Our target is a Dellaglioa protein of the polyketide cyclase / dehydrase and lipid transport family.

Here is its sequence: MNELLFSNTISIESSKETIALLLQNPKFLLKWVPDIIQVDPLDDQKFNIRRTDSALNKNEQLSISTENDTISYQSTGGKLEYTLSFILTSNDTKTLVEECFYLSPNNHSHLPLKLLTPIAKHAFNSNLQGLKKVIEIN

And here is the starting nanobody, numbered sequentially rather than by an antibody scheme: QVQLQESGGGLVQAGGSLRLSCAASGNTEHLKVAGWYRQAPGKEREFVAGIWGRITVYADSVKGRFTISRDNAKNTVYLQMNSLKPEDTAVYYCAAFDTETDILYWGQGTQVTVSS

Backbone model:
Amino acid sequence: MNELLFSNTISIESSKETIALLLQNPKFLLKWVPDIIQVDPLDDQKFNIRRTDSALNKNEQLSISTENDTISYQSTGGKLEYTLSFILTSNDTKTLVEECFYLSPNNHSHLPLKLLTPIAKHAFNSNLQGLKKVIEIN
Amino acid sequence: QVQLQESGGGLVQAGGSLRLSCAASGNTEHLKVAGWYRQAPGKEREFVAGIWGRITVYADSVKGRFTISRDNAKNTVYLQMNSLKPEDTAVYYCAAFDTETDILYWGQGTQVTVSS
């Protein structure tokens, strides 16, 4: 069972449907995640991601799945294996986006979660603010 | 193979300042993530501040008062603690993570005591 490590929330002035379409397009990551520098398709729902050399997961594979109003990225092949889920809730002309980070049960406990969790939470929240900016400007 | 040595702790009056240092020796090339934790008597060890490259993160209780920084040439991480309060009294531990070997290192701790 995946363990929820942290969550972040943001309100975006766009429709739930528009946000879902953008999150389902892995090449859109290049627009809002600064440390992702390459996205290569492997097949319909699997993509290779390369990040800058400063990242813990310099290379990883993402699988994208959608269930109702939740878009999930499952990351494998990097040092940290995780699932990142975006839960979308409409509120008038805005959408509440809850970003939930789940550690994969296959991760073995060599990683220092007490040190890494607050840093990761901050980094992911910063990227989420970038998502809002990109969507609302365009 | 890596040793972390804290220094700079001590007794200080409330409202005062201290600067903690954490010097790393040994195979330090891949110590990419570092941080400070603290443990007050009878409490669990809690996160204070972390640094990874240009990213710095702080616990809510110290944000605006504490600043983490790093001098890579000296392999040293600092915690500047300003506007100290009695509730900041704790043993402060340095932690550093080697991203190549996935080993986490801890210092032995340095006592900070803030008197009213």

Every structure and every effect on binding is computed, a judgment about a modelled interface rather than a measurement.

Our first mutant, T56→S + D102→N, is predicted to be neutral for binding. In CDR2, serine gives up a faint contact with the target's H122. In CDR3, asparagine trades a salt bridge to the target's K79 for a hydrogen bond, apparently an adequate substitute. The starting design remains the template, the best design so far, on which each change is made.

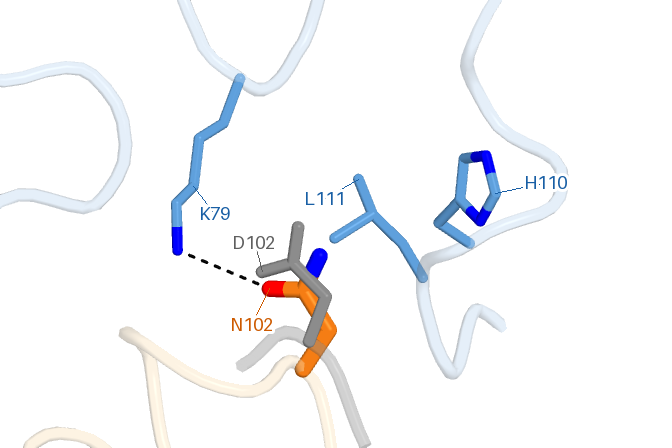
Here is D102→N beside target K79, H110 and L111, with the old side chain gray, the new one orange and target residues blue. Only one of the repeated predictions is pictured each time, with dashes for its possible hydrogen bonds; a bond that most other predictions lack is treated as absent in the text.

As a result of L104→H in CDR3, predicted affinity increases sharply. Leucine rests against the target's P112, while histidine reaches both P112 and L115. Elsewhere, binder W106 now meets target L115, and binder K32 meets target S54, so the benefit may come from a closer fit overall. This mutant becomes the template.

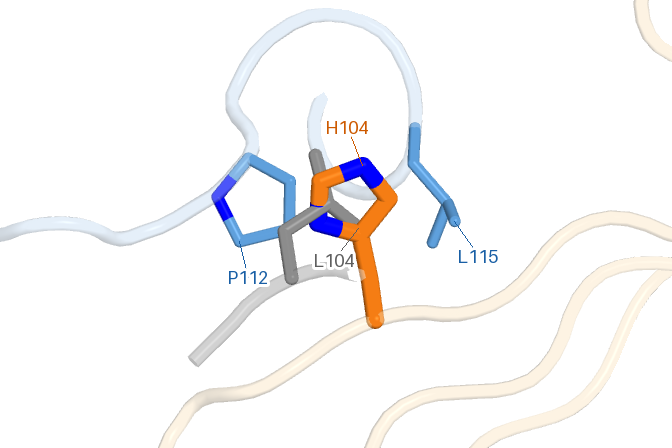
We see L104→H with target P112 and L115.

Compared with that template, F97→W in CDR3 is predicted to reduce affinity. Phenylalanine lies among the target's hydrophobic L56, L111, P112 and L116. The larger tryptophan picks up L115 but loses L56 and L111, which suggests a poorer fit in this setting. We keep the template.

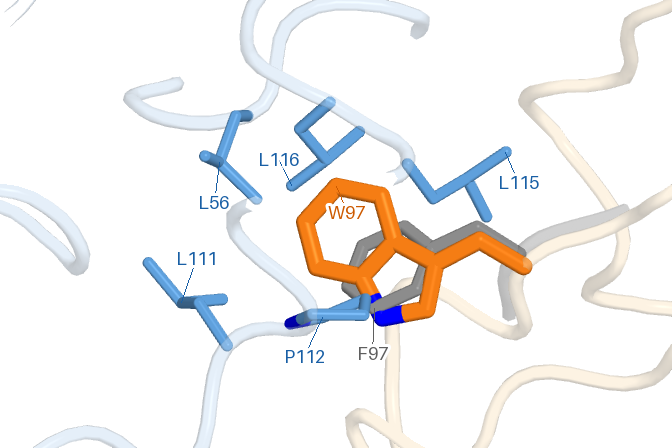
F97→W appears with target L56, L111, P112, L115 and L116.

Now consider W52→E in CDR2: predicted binding goes far down. Tryptophan covers the target's L56 and I119 and hydrogen-bonds to the backbone of its S54. The mutant cannot be placed reliably, plausibly because a charged side chain is a poor replacement for a broad ring on a greasy surface. Tryptophan stays.

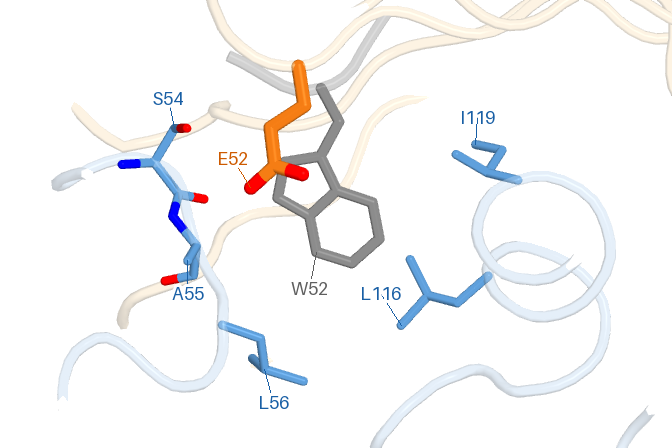
W52→E is laid onto the template's pose, beside target S54, A55, L56, L116 and I119.

The CDR3 pair F97→W + D102→W is computed to be strongly unfavorable for binding. It enlarges the ring in the hydrophobic patch and removes the aspartate that pairs with target K79 and touches target L111. No dependable pose emerges, so we have no new contacts to read, and the template stands.

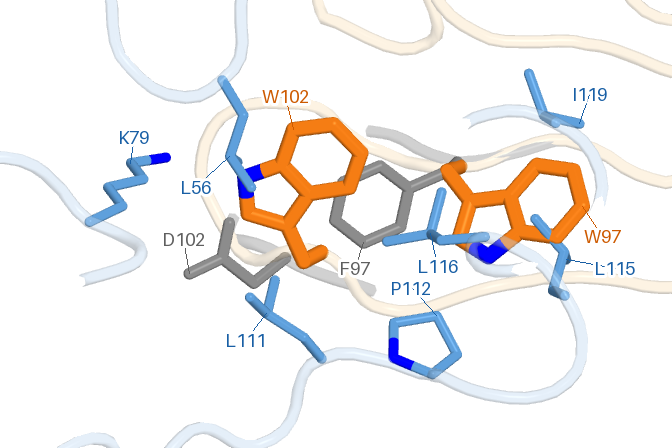
F97→W + D102→W is laid onto the template's pose, near target L56, K79, L111, P112 and L116.

With Y58→E + F97→W, modelled affinity increases. This time tryptophan keeps the target's L56, L111, P112 and L116 and adds K79. Binder K32 gains hydrogen bonds to the target backbone at D53 and A55, while binder W52 loses its backbone bond and binder E100 its salt bridge to target K58.

Since tryptophan alone does worse on the same template, the CDR2 glutamate seems to make the difference. Its contacts don't tell us why: like the tyrosine, it only grazes target H122. We carry both changes forward.

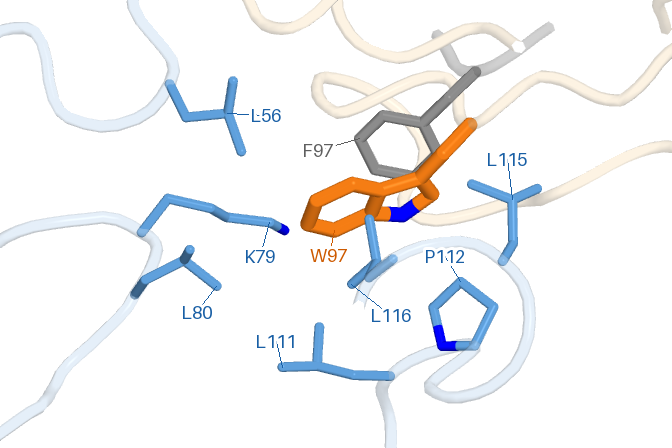
This is F97→W among target L56, K79, L80, L111, P112, L115 and L116.

Against this new template, D102→E is predicted to reduce affinity greatly. The charge is the same, but the salt bridge to target K79 fades to a glancing contact. The pose shifts, and binder K32 loses its hold on target S54 and A55. One extra methylene apparently spoils the geometry, so we keep aspartate.

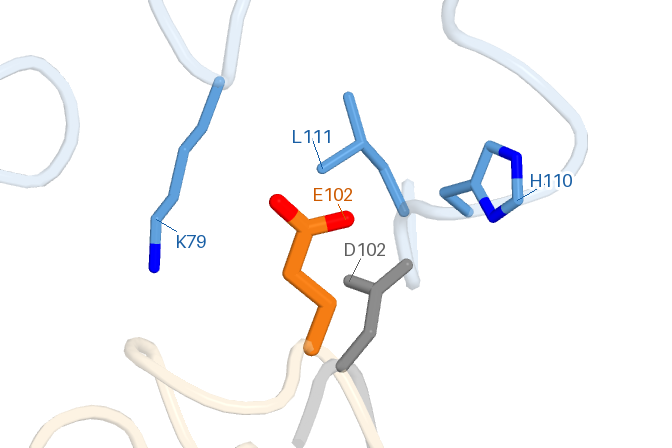
D102→E is shown with target K79, H110 and L111.

Take D102→W on its own: computed binding drops steeply. The charge that paired with target K79 is gone, and the nanobody has no convincing placement. Asparagine was tolerated in our first mutant, so bulk is a likelier culprit than lost charge alone. The template is unchanged.

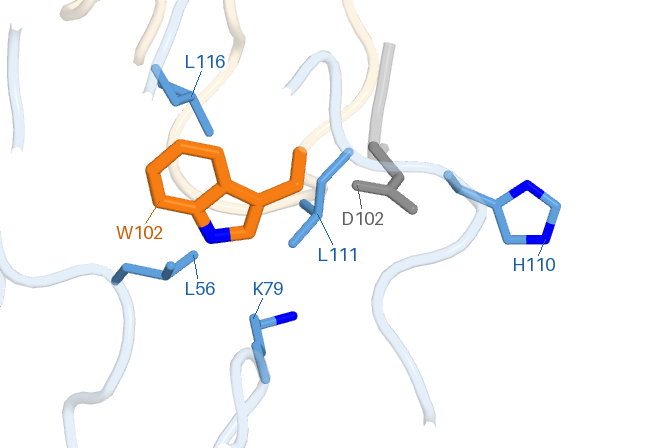
Here we have D102→W with target L56, K79, H110, L111 and L116.

D102→Y is predicted to be highly unfavorable for binding. Tyrosine lies against the target's L56, K79 and L111, but it cannot form the salt bridge. The pose moves, and binder K32 loses both bonds to the target backbone. The added packing seems poor compensation, and we leave this change behind.

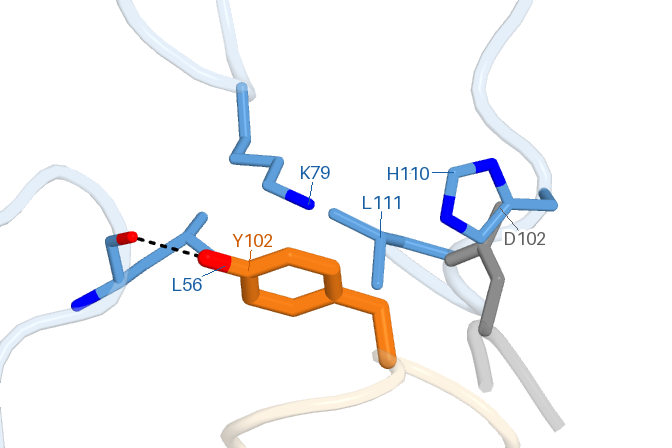
We see D102→Y beside target L56, K79, H110 and L111.

As a result of I55→L + D102→Y, expected affinity decreases sharply. In CDR2, leucine touches target A123 just as isoleucine does. Tyrosine contacts target L56, K79 and H110 and bonds to the K79 backbone, while binder E100 takes over the salt bridge. Yet binder K32 again loses its backbone bonds. The previous mutant points to tyrosine as the likely cause, and neither change is kept.

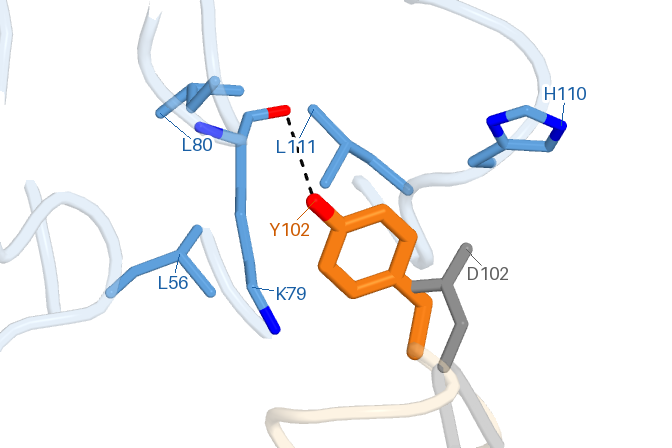
This view shows D102→Y with target L56, K79, L80, H110 and L111.

K32→I + R54→N, compared with the template, is predicted to enhance affinity. In CDR1, lysine bonds to the target backbone but sits near the target's K58, a like charge. Isoleucine gives up those bonds, removes the charge and stays against target L56. In CDR2, arginine simply leans on target S54, whereas asparagine hydrogen-bonds to both target T52 and S54. Binder W52 also reaches target F124. Less repulsion, better polar pairing or both could be responsible, and the two changes enter the template together.

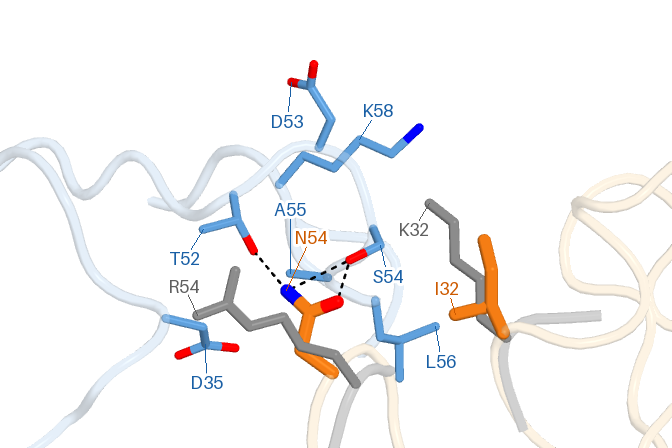
K32→I + R54→N appears with target T52, D53, S54, A55, L56 and K58.

Turning to T56→Y in CDR2, predicted binding goes up. Neither side chain makes a lasting contact with the target, so the contacts leave this gain unexplained. Tyrosine joins the template.

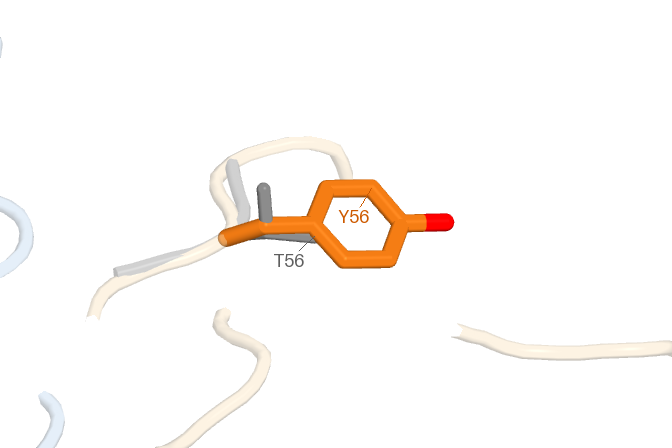
Here is T56→Y, with no target residue close enough to draw.

G35→H in CDR1 is modelled as very unfavorable for binding. Glycine just brushes the target's I119, and with histidine there is no trustworthy pose. Probably the target helix passes too close to leave room for a ring. We keep glycine.

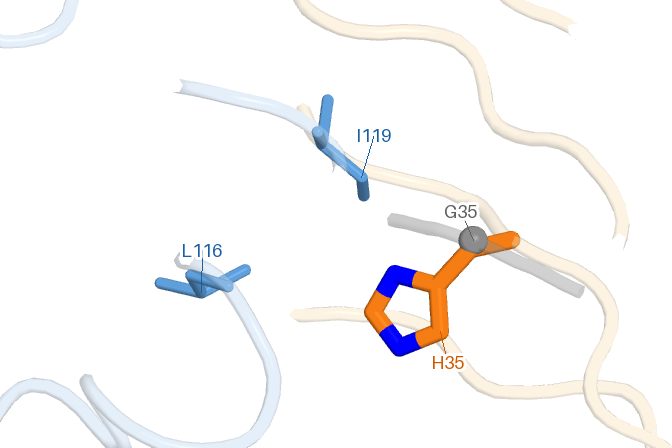
G35→H is shown beside target L116 and I119.

Following V33→T, also in CDR1, predicted affinity decreases. Valine lightly touches the target's L56, L115, L116 and I119, and threonine sits more firmly against the last two. It brings a hydroxyl into hydrophobic surroundings, though, which may cost more than the contact earns. Valine stays.

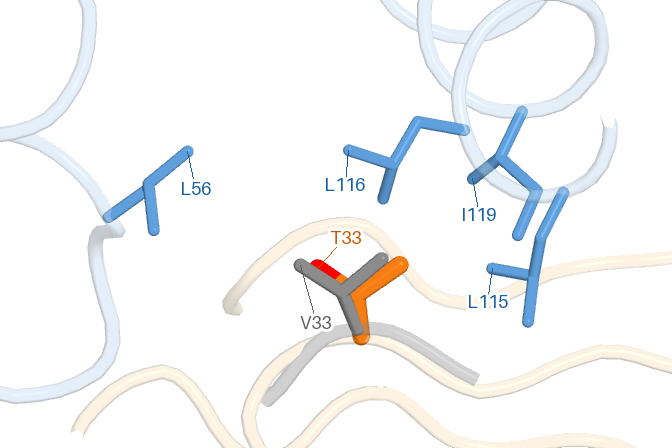
We see V33→T among target L56, L115, L116 and I119.

Relative to the template, N54→R + I55→W in CDR2 is predicted to weaken affinity severely. Restoring arginine forfeits the hydrogen bonds to target T52 and S54, leaving faint contact with target P34 and D35. Tryptophan keeps target A123 and adds S126, but the pose shifts, and binder F47 comes away from target I119 and H122. We cannot divide the blame, and we take neither change.

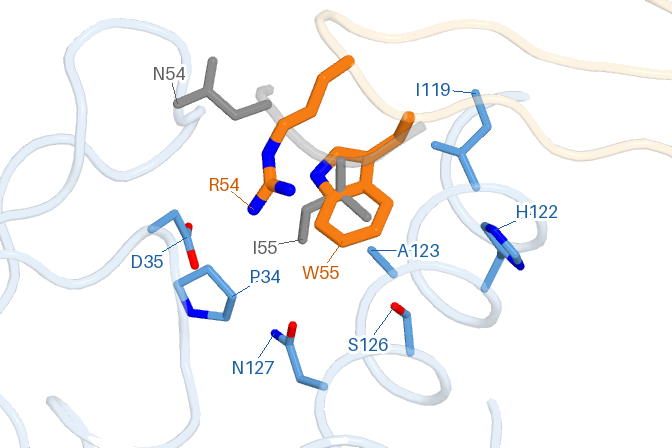
This is N54→R + I55→W with target P34, D35, I119, H122, A123 and S126.

As for I55→Y, computed binding stays about level. Isoleucine contacts only target A123, while tyrosine also reaches the target's P34, D35 and N127, hydrogen-bonding to the last two. Perhaps those bonds merely repay the cost of taking polar groups out of water. The template keeps isoleucine.

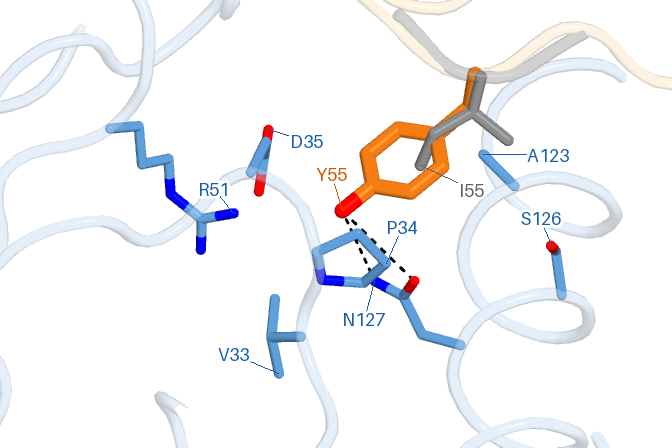
I55→Y appears with target P34, D35, A123 and N127.

I32→L in CDR1 is predicted to be neutral for binding. In the current template, isoleucine only skims the target's S54 and L56. Leucine settles against that serine, while binder T99 loses target L56, which looks like an even trade. The template stays as it is.

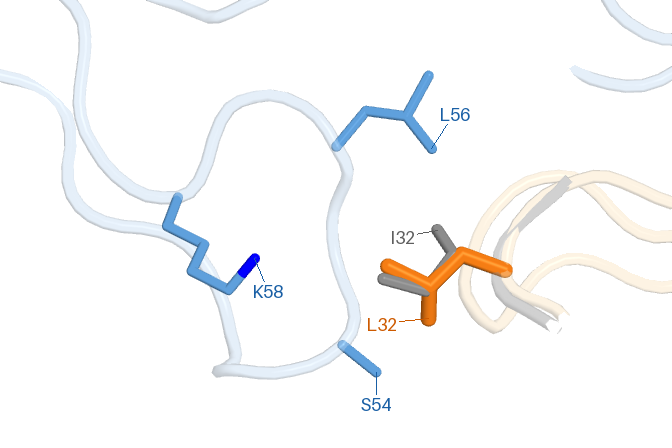
Here is I32→L beside target S54, L56 and K58.

Our best design, then, carries K32→I + R54→N + T56→Y + Y58→E + F97→W + L104→H. It is predicted to bind far better than the starting nanobody, and its interface is modelled with confidence.

Here is its sequence: QVQLQESGGGLVQAGGSLRLSCAASGNTEHLIVAGWYRQAPGKEREFVAGIWGNIYVEADSVKGRFTISRDNAKNTVYLQMNSLKPEDTAVYYCAAWDTETDIHYWGQGTQVTVSS

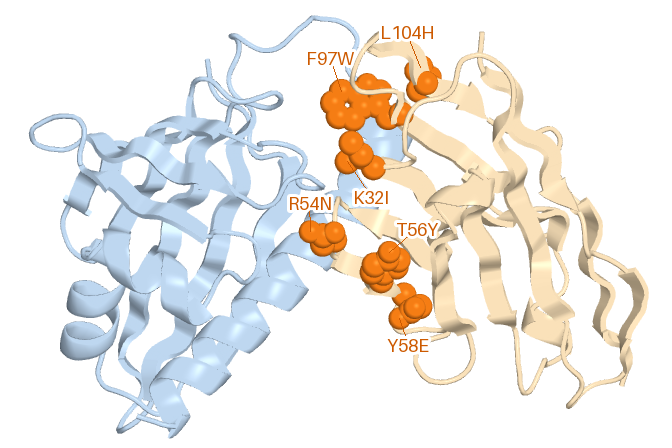
This is the whole final complex, with the target pale blue, the binder pale orange and the side chains that differ from the start as orange spheres.

So what does this target want from a binder? The predictions favor aromatic side chains across its hydrophobic face. Binder W52 covers target L56, L80, I119, A120, A123 and F124. Binder W97, which helps only in the company of E58, covers target L56, L111, P112 and L116, with binder H104 alongside on P112. From the framework, Y37 and W106 hold target L115, and F47 lies along target P118, I119 and H122.

Around that core, they favor short polar side chains: binder D102 for target K79, and binder N54 for target T52 and S54, adopted together with an uncharged, aliphatic residue at binder position 32. Isoleucine is enough at binder position 55, and tyrosine is preferred at 56 for reasons we cannot see.

On the binder, they argue against glutamate in place of W52, histidine in place of G35, threonine in place of V33, and a longer or aromatic side chain in place of D102, even one that touches more of the target.